The target is a CYTH domain-containing protein from Pentatominae.

Target sequence: MSVNKRNIEIKACIKDITELLEKVKSHSDTKEEIIRQEDHFFNAIHGRLKLRILEDDKAQLICYERDDRAGPKLSKYSIALCEDAENMKTVLSTSLGIKGSVKKTRHLFFIKNTRIHVDEVENLGDFIEFEVVLDENQTEEDGKTVAYDLMKLLGVHESDLICGAYMDMILSTKT

Starting nanobody, numbered sequentially along its chain: DVQLVESGGGLVQPGGSLRLSCAASESNFSKYLRAWYRQGPGEQRELVAVITGDGISNYADSVKGRFTISRDNAKNMVYLLMSNLRPEDTAVYYCNRYGASPWGQGTQVTVSS

Predicted structure:
């Protein structure tokens, strides 16, 4: 029911994933969780639409807006859970057309209220994402400060930040 | 540290062709998406073409049908074959993974009669 959950997110490319994983592990509050994800992107009249296929034929249908700013920024998503992933993919592909697909291995960690993703993305490269989860008492600027402090802690430089969704670059060089 | 060396630029007449090269000095070259960018006089740097590690390519609308990106993973090379060049293609051309610093020196392409 918490449809108004707010996250501050950053995305950056990784130059040395082995070194970065060691740093993240040394600061993580949790044991590493490894998740395989296959994202399929569809044409949409409004916003962006993807189906994230998980294990056991489960999926998440995700609608989101693209923000072209680099660095920490507020993220807005709408998510519907699906249990018939392959048929859902077929239905959406047939009706909307697939723009592209991305397969990744996600290394999941938590540092306090921040979800850390170290992603190995097939044929694209390695990336780190922070998702700073804001509670009711935190402002957008509070979350940006947390993200910036984590960048310093983990050795993620502003020069490594990427703007826009890197999936947009693969699917359309214009967006 | 990754080093990127662009070459192959020059002066060419409208309608002409050039082949740009980019040498990358990094391990796991084939693992990464590669891209060509360009920056015209007084303009922001813009993405021109991308190619995935397994060879899937895409292009900006302004160059579709005229430019071809390719890669040689054995030699750690990325190429941009530019055909039917126009004066508006005049720019410094850069190769990069995602437009993140540092950038190479680039290679100048000038299309003029």
């Amino acid at each position: 029911m918490s449809v108004n959950k707010r996250n501050i997110e950053i995305k950056a490319c990784i130059k040395d994933i082995t070194e970065l994983l060691e740093k993240v592990k040394s600061h993580s509050d949790t044991k590493e969780e490894i998740i395989r994800q296959e994202d399929h992107f569809f044409n949409a009249i409004h916003g962006r639409l993807k189906l994230r296929i998980l294990e056991d034929d489960k999926a998440q249908l995700i609608c989101y807006e693209r923000d072209d700013r680099a660095g920490p920024k507020l993220s807005k998503y709408s998510i519907a859970l699906c249990e018939d992933a392959e048929n859902m993919k077929t239905v959406l592909s047939t009706s909307l057309g697939i723009k592209g697909s991305v397969k990744k291995t996600r290394h999941l960690f938590f540092i306090k209220n921040t979800r850390i993703h170290v992603d190995e993305v097939e044929n694209l490269g390695d990336f780190i994402e922070f998702e700073v989860v804001l509670d009711e008492n935190q402002t957008e600027e509070d979350g940006k400060t947390v993200a910036y402090d984590l960048m310093k802690l983990l050795g993620v430089h502003e020069s490594d930040l990427i703007c826009g969704a890197y999936m947009d670059m693969i699917l359309s060089t214009k967006t | 540290d990754v080093q990127l060396v662009e070459s192959g630029g020059g002066l060419v007449q409208p309608g002409g062709s050039l082949r740009l090269s980019c040498a990358a000095s990094e391990s796991n070259f084939s693992k990464y998406l590669r891209a060509w960018y360009r920056q015209g006089p007084g303009e922001q740097r813009e993405l021109v073409a991308v190619i995935t590690g397994d060879g899937i390519s895409n292009y900006a609308d302004s160059v579709k049908g005229r430019f071809t990106i390719s890669r040689d993973n054995a030699k750690n090379m990325v190429y941009l074959l530019m055909s039917n060049l126009r004066p508006e293609d005049t720019a410094v051309y850069y190769c990069n993974r995602y437009g993140a610093s540092p950038w190479g020196q680039g290679t100048q392409v000038t299309v003029s009669s």

All structures and effects here come from comparing computer predictions of the complex, and none is measured.

What happens when the binder changes tyrosine 32 to arginine and tyrosine 98 to arginine? Tyr32 rests on the target's Gly125, and Tyr98 on its Ile162, Tyr166 and Met169. The modelled interface deteriorates sharply, so the starting design remains the incumbent, the best so far. No reliable placement of the binder emerges. A charge may suit Tyr98's largely nonpolar surroundings poorly, but either substitution could be responsible.

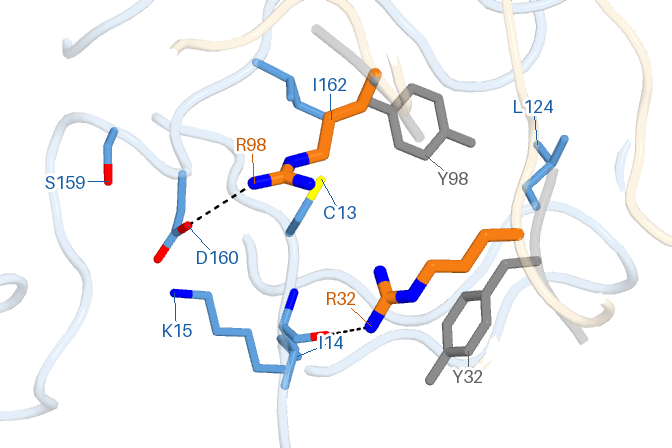
Tyrosines 32 and 98 to arginine, with old side chains gray, new ones orange and target residues, including Leu124 and Ile162, blue. Here and below, any dashes link polar atoms that lie close in one sampled model; a bond that most other predictions lack is treated as absent in the text.

How does the binder fare with tyrosine 98 to asparagine, glycine 99 to histidine and alanine 100 to leucine? In this CDR3 loop, Tyr98 meets the target's Ile162, Tyr166 and Met169, Gly99 has no steady partner, and Ala100 grazes target Cys13, Ser159 and Asp160. The modelled interface improves, and all three substitutions are kept. Asn98 hydrogen-bonds to the target's Leu124 backbone, Asn98 and Leu100 lie against its Cys13, and His99 brushes its Ser159 and Tyr166. The new bond and added nonpolar contact may both contribute.

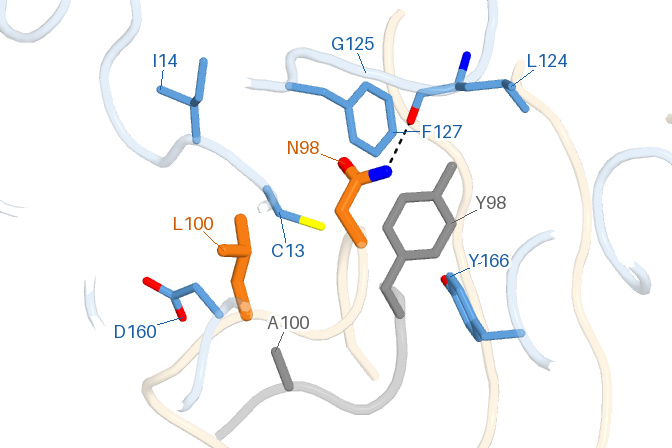
Tyrosine 98 to asparagine and alanine 100 to leucine, near target Cys13 and Leu124.

What about threonine 52 to valine with tyrosine 59 to asparagine, in CDR2? Thr52 sits against target Leu124, while Tyr59 only skims target Met169. The pair is expected to hurt and is dropped. Val52 contacts the target's Asn123 and Leu124, and Asn59 still skims its Met169, so the contacts offer no clear explanation.

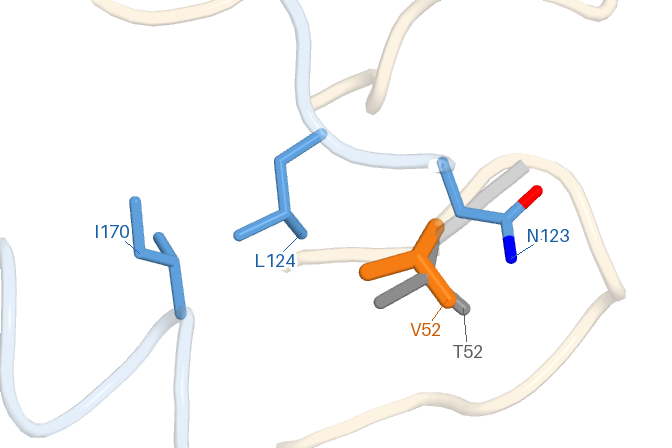
Threonine 52 to valine, beside target Asn123 and Leu124.

What follows from leucine 33 to glutamine, asparagine 98 to aspartate and serine 101 to alanine? Leu33 pairs backbones with target Leu124 and touches target Ile170; Asn98 also bonds to Leu124, and Ser101's backbone to target Lys15. The modelled interaction is about unchanged, and the incumbent stays. Gln33 and Ala101 preserve the old contacts, as backbone bonds often allow. Asp98 loses its bond, perhaps offset by a salt bridge from binder Lys31 to target Glu120 and bonds from binder His99 to target Ser159 and Asp160.

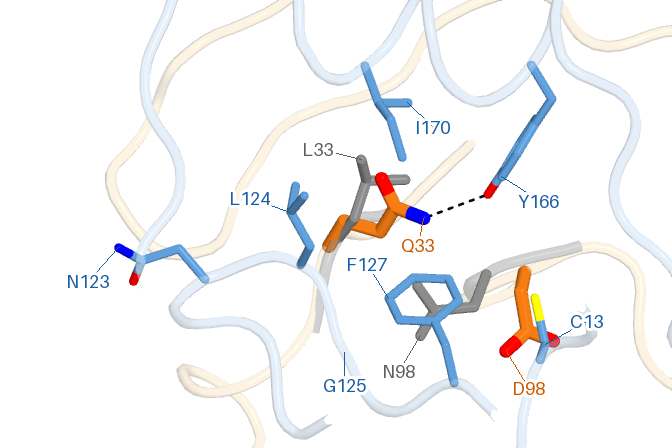
Leucine 33 to glutamine and asparagine 98 to aspartate, near target Cys13, Leu124 and Ile170.

Does valine 50 to isoleucine make a difference? Val50 just reaches the target's helical Met169 and Ile170. Predicted affinity stays about level, and the substitution is not kept. The larger Ile50 settles against Ile170 and binder Asn98 gains a bond to target Tyr166, without evident benefit.

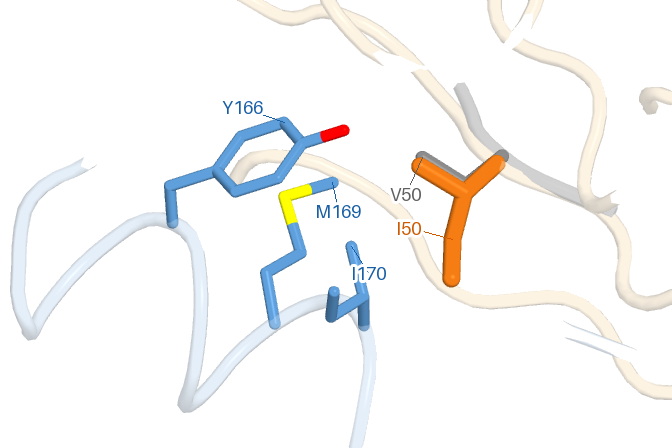
Valine 50 to isoleucine, facing target Met169 and Ile170.

What comes of isoleucine 56 to serine with serine 101 to glutamine? Ile56 grazes target Ser172, and Ser101's backbone bonds to target Lys15. This round is expected to enhance affinity and supplies the new incumbent. Ser56 lies against the target's Thr173 and Lys174, binder Ser57 pairs backbones with Lys174, and binder Thr52 reaches Thr173. Binder Asn98 bonds to target Tyr166, while Gln101 makes only glancing contact. A smaller residue at 56 may let the target's tail approach CDR2, though neither substitution is tested alone.

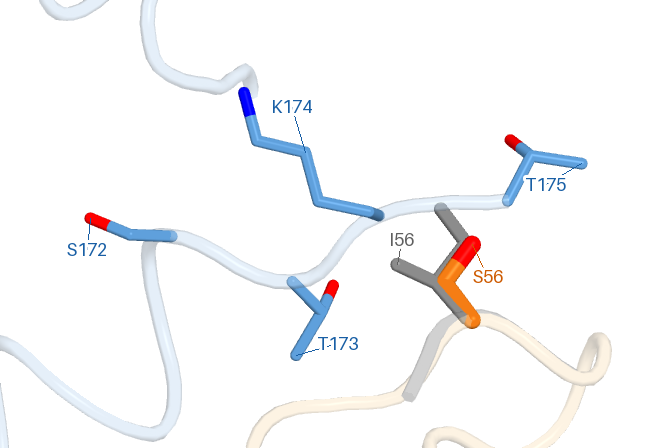
Isoleucine 56 to serine, alongside target Ser172 through Thr175.

How do leucine 33 to proline, serine 57 to glycine and asparagine 98 to serine play out? Leu33 pairs backbones with target Asn123 and Leu124, Ser57 does so with target Lys174, and Asn98 bonds to target Leu124 and Tyr166. The modelled interaction gets much weaker, and the incumbent stands. Of those bonds, only the one to Tyr166 survives, although new contacts form elsewhere. Proline lacks a backbone amide hydrogen, glycine adds flexibility and serine has less reach, so each could contribute.

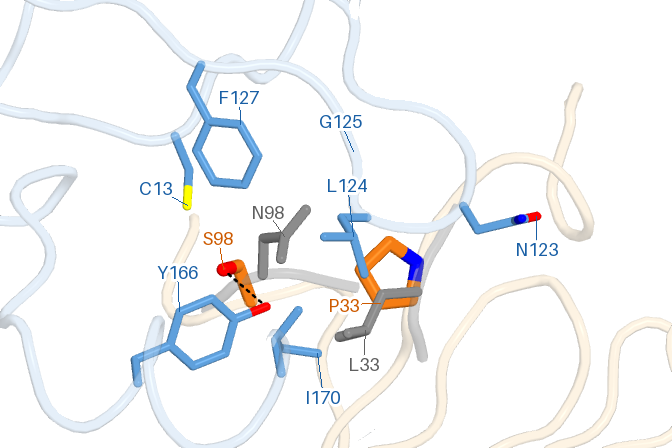
Leucine 33 to proline and asparagine 98 to serine, near target Asn123, Leu124 and Tyr166.

What does glycine 53 to leucine do? Gly53 makes a backbone-to-backbone hydrogen bond with target Asn123. The variant is expected to be a far weaker binder and is discarded. The prediction finds no dependable arrangement for the complex, suggesting that a bulky side chain cannot fit so near this target loop.

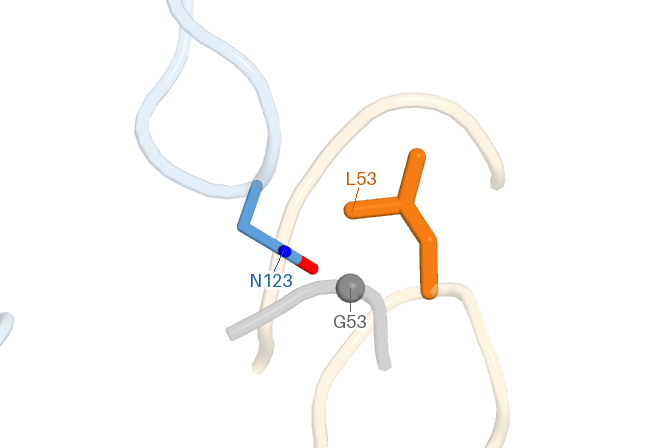
Glycine 53 to leucine, beside target Asn123.

And glycine 53 to alanine? The starting point is the same bond to target Asn123. The modelled interface deteriorates, less severely than with leucine, and glycine stays. Ala53 keeps the bond and presses against Asn123, but binder Asn98 loses its bond to target Leu124 while others appear. Together, these rounds suggest tight space or a backbone shape that favors glycine.

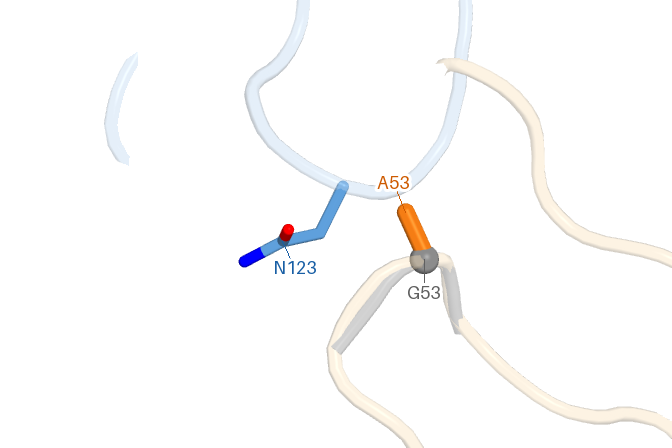
Glycine 53 to alanine, beside target Asn123.

Where do tyrosine 32 to serine, serine 56 to histidine and asparagine 58 to glycine lead? Tyr32 covers target Gly125, Ser56 meets target Thr173 and Lys174, and Asn58 bonds to the target's Met169 backbone. The combination is expected to reduce affinity and is set aside. Ser32 and Gly58 make only faint contact, His56 keeps just Lys174, and binder Ser57 loses its backbone pairing. Trimmed side chains and added bulk beside the tail are both plausible causes.

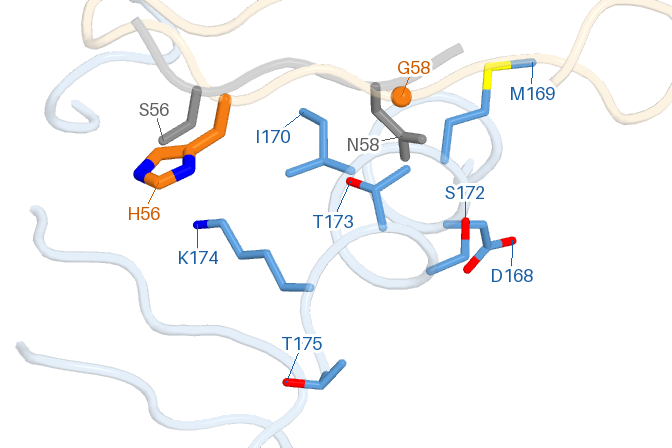
Asparagine 58 to glycine and serine 56 to histidine, near target Met169, Thr173 and Lys174.

What is the effect of asparagine 98 to histidine? Asn98 touches the target's Cys13 and bonds to its Tyr166 and its Leu124 backbone. The modelled interaction gets stronger, and His98 joins the incumbent. It retains those contacts while fitting against target Phe127 and Tyr166, and binder His99 switches its bond from the backbone of target Ser159 to that of Leu161. Histidine probably suits this site because its compact ring adds aromatic contact while still hydrogen-bonding.

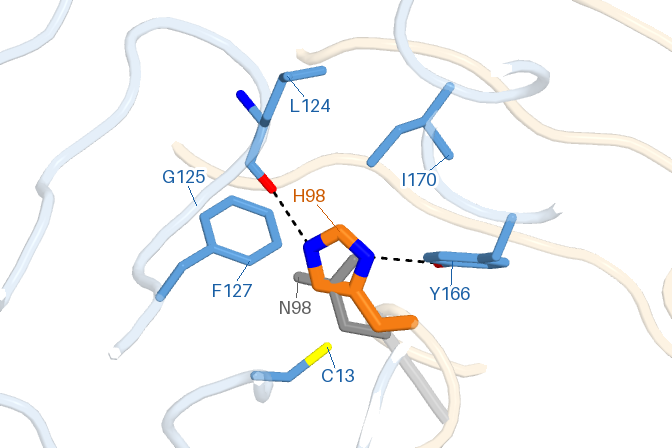
Asparagine 98 to histidine, among target Cys13, Leu124, Phe127 and Tyr166.

How does the design respond to lysine 31 to arginine with arginine 97 to tyrosine? Lys31 forms a salt bridge with target Asp126, and Arg97 bonds to the target's Lys15 backbone. The pair is expected to hurt greatly and is not adopted. The binder can no longer be placed with confidence. Position 31 keeps its charge but changes shape, while 97 changes both; this round cannot separate their effects.

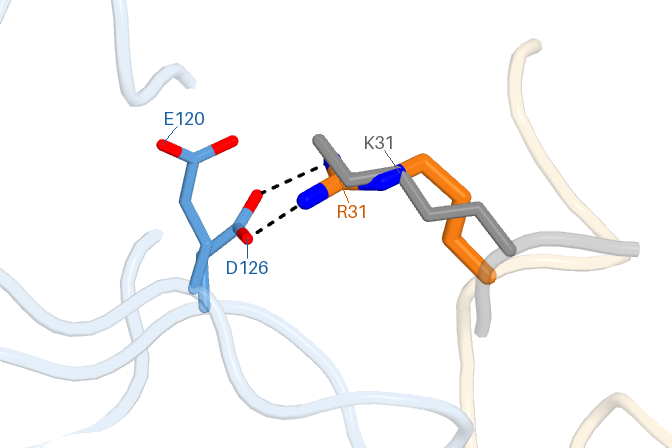
Lysine 31 to arginine, near target Glu120 and Asp126.

What if serine 57 to tyrosine accompanies asparagine 58 to valine? Ser57 pairs backbones with target Lys174, while Asn58 bonds to target Met169 and touches target Thr173. The modelled interface deteriorates markedly, leaving the incumbent in place. Tyr57 keeps the pairing and reaches target Thr175, but Val58's side chain cannot hydrogen-bond, and binder residues 56, 99 and 100 each lose contact area. The extra aromatic surface apparently fails to compensate.

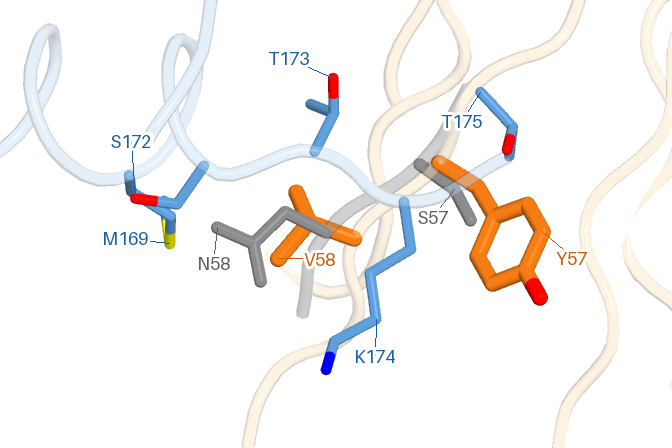
Serine 57 to tyrosine and asparagine 58 to valine, near target Met169, Lys174 and Thr175.

And if serine 57 to tyrosine comes with leucine 33 to alanine? Ser57 bonds to target Lys174; Leu33 bonds to the target's Asn123 and Leu124 and leans on its Ile170. The result is expected to be a much weaker binder and is dropped. Ala33 loses Ile170 and the Asn123 bond, while binder Ser56 again parts from Lys174. Alanine may be too short, though Tyr57, shared with the previous round, is also suspect.

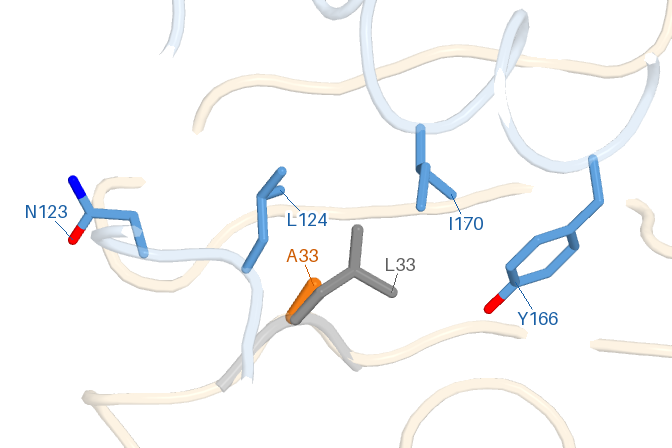
Leucine 33 to alanine, near target Asn123, Leu124 and Ile170.

What results from threonine 52 to glutamine with histidine 98 to tryptophan? Thr52 touches the target's Asn123, Leu124 and Thr173, and His98 sits among its Cys13, Leu124, Phe127 and Tyr166. The modelled interaction gets far weaker, so neither is kept. The binder shifts, Trp98 trades histidine's contacts for target Met169, and Gln52 loses Thr173. Tryptophan may be too large for the site, although glutamine could also drive the shift.

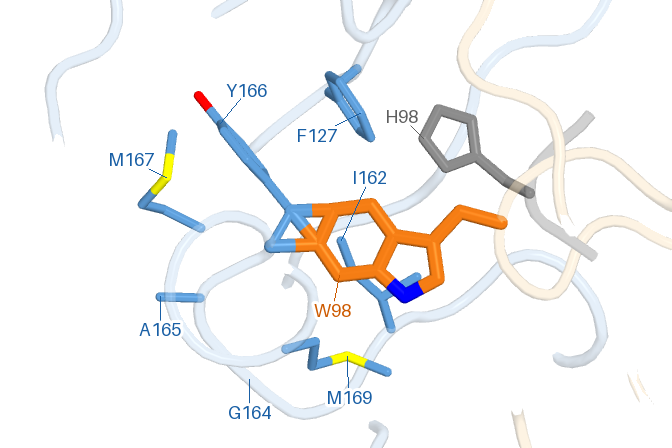
Histidine 98 to tryptophan, near target Phe127, Tyr166 and Met169.

How about leucine 33 to isoleucine, histidine 98 to phenylalanine and histidine 99 to glycine? Leu33 contacts target Leu124 and Ile170, His98 bonds to target Leu124 and Tyr166, and His99 engages target Asp160, Leu161 and Tyr166. This round is expected to reduce affinity greatly, and the incumbent holds. Ile33 loses Ile170, Gly99 merely brushes target Ser159, and Phe98 meets target Cys13, Phe127 and Ile162 without hydrogen bonds. Ring contact at 98 seemingly cannot offset these combined losses.

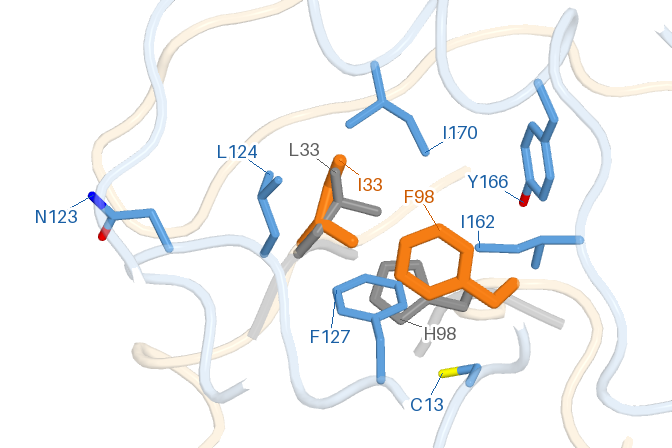
Histidine 98 to phenylalanine and leucine 33 to isoleucine, near target Leu124, Phe127 and Ile170.

What do histidine 98 to asparagine and histidine 99 to glycine do together? His98 occupies the site by target Phe127, while His99 rests on the target's Asp160 and Tyr166 and bonds to its Leu161 backbone. The modelled interface deteriorates steeply, and both histidines stay. Asn98 retains only target Cys13, Gly99 makes little contact, and binder Leu33 and Asp54 lose backbone bonds to target Asn123. The earlier comparison at 98 suggests that asparagine explains part of the loss, and glycine may loosen the loop further.

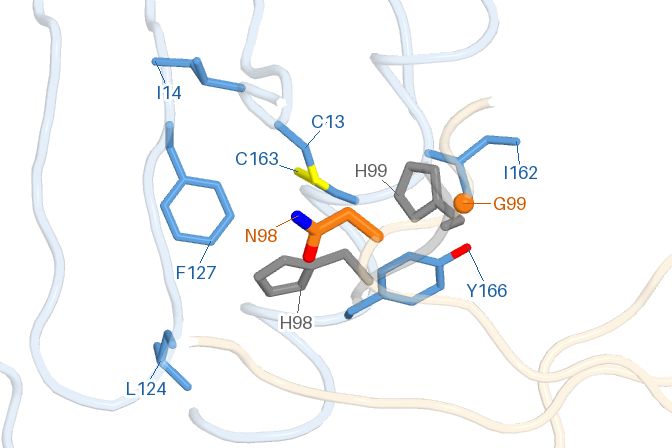
Histidine 98 to asparagine and histidine 99 to glycine, near target Cys13, Phe127 and Tyr166.

Which design comes out best overall? It is the incumbent carrying isoleucine 56 to serine, tyrosine 98 to histidine, glycine 99 to histidine, alanine 100 to leucine and serine 101 to glutamine. Its interface is predicted with confidence, and it is expected to be a far stronger binder than the starting nanobody.

Final sequence: DVQLVESGGGLVQPGGSLRLSCAASESNFSKYLRAWYRQGPGEQRELVAVITGDGSSNYADSVKGRFTISRDNAKNMVYLLMSNLRPEDTAVYYCNRHHLQPWGQGTQVTVSS

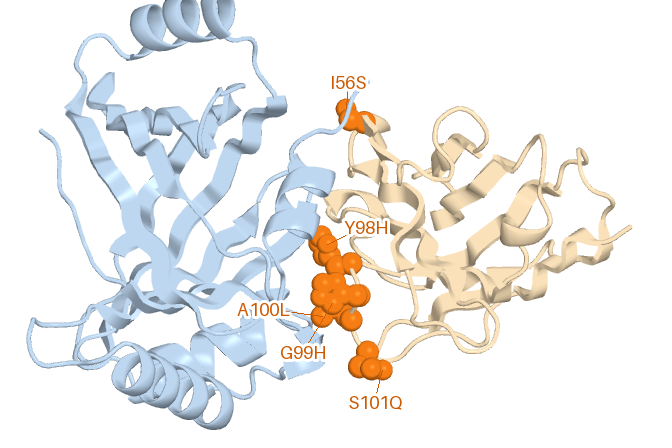
The final complex, with the target pale blue, the binder pale orange and side chains that differ from the start as orange spheres.

So what does this target want from a binder? In CDR3, the predictions favor a compact, hydrogen-bonding ring at 98, where histidine meets the target's Cys13, Leu124, Phe127 and Tyr166. His99 and a nonpolar Leu100 extend that contact, though their support comes only from combined substitutions.

Elsewhere, the predictions favor close backbone pairing. Binder Leu33 and Gly53 hold the target's Asn123 and Leu124, with glycine preferred at 53 and, apparently, a side chain at 33 long enough to reach target Ile170. Small, polar Ser56, Ser57 and Asn58 suit the target's Met169 and its tail at Thr173 and Lys174. The favored design also keeps binder Thr52, Arg97 and the salt bridge from Lys31 to target Asp126.

The clearest thing to avoid is added bulk at 53. With less certainty, because the substitutions come in groups, the predictions also disfavor proline, alanine or isoleucine at 33, tyrosine or glycine at 57, loss of the amide at 58, arginine, serine or larger rings at 98, and glycine at 99.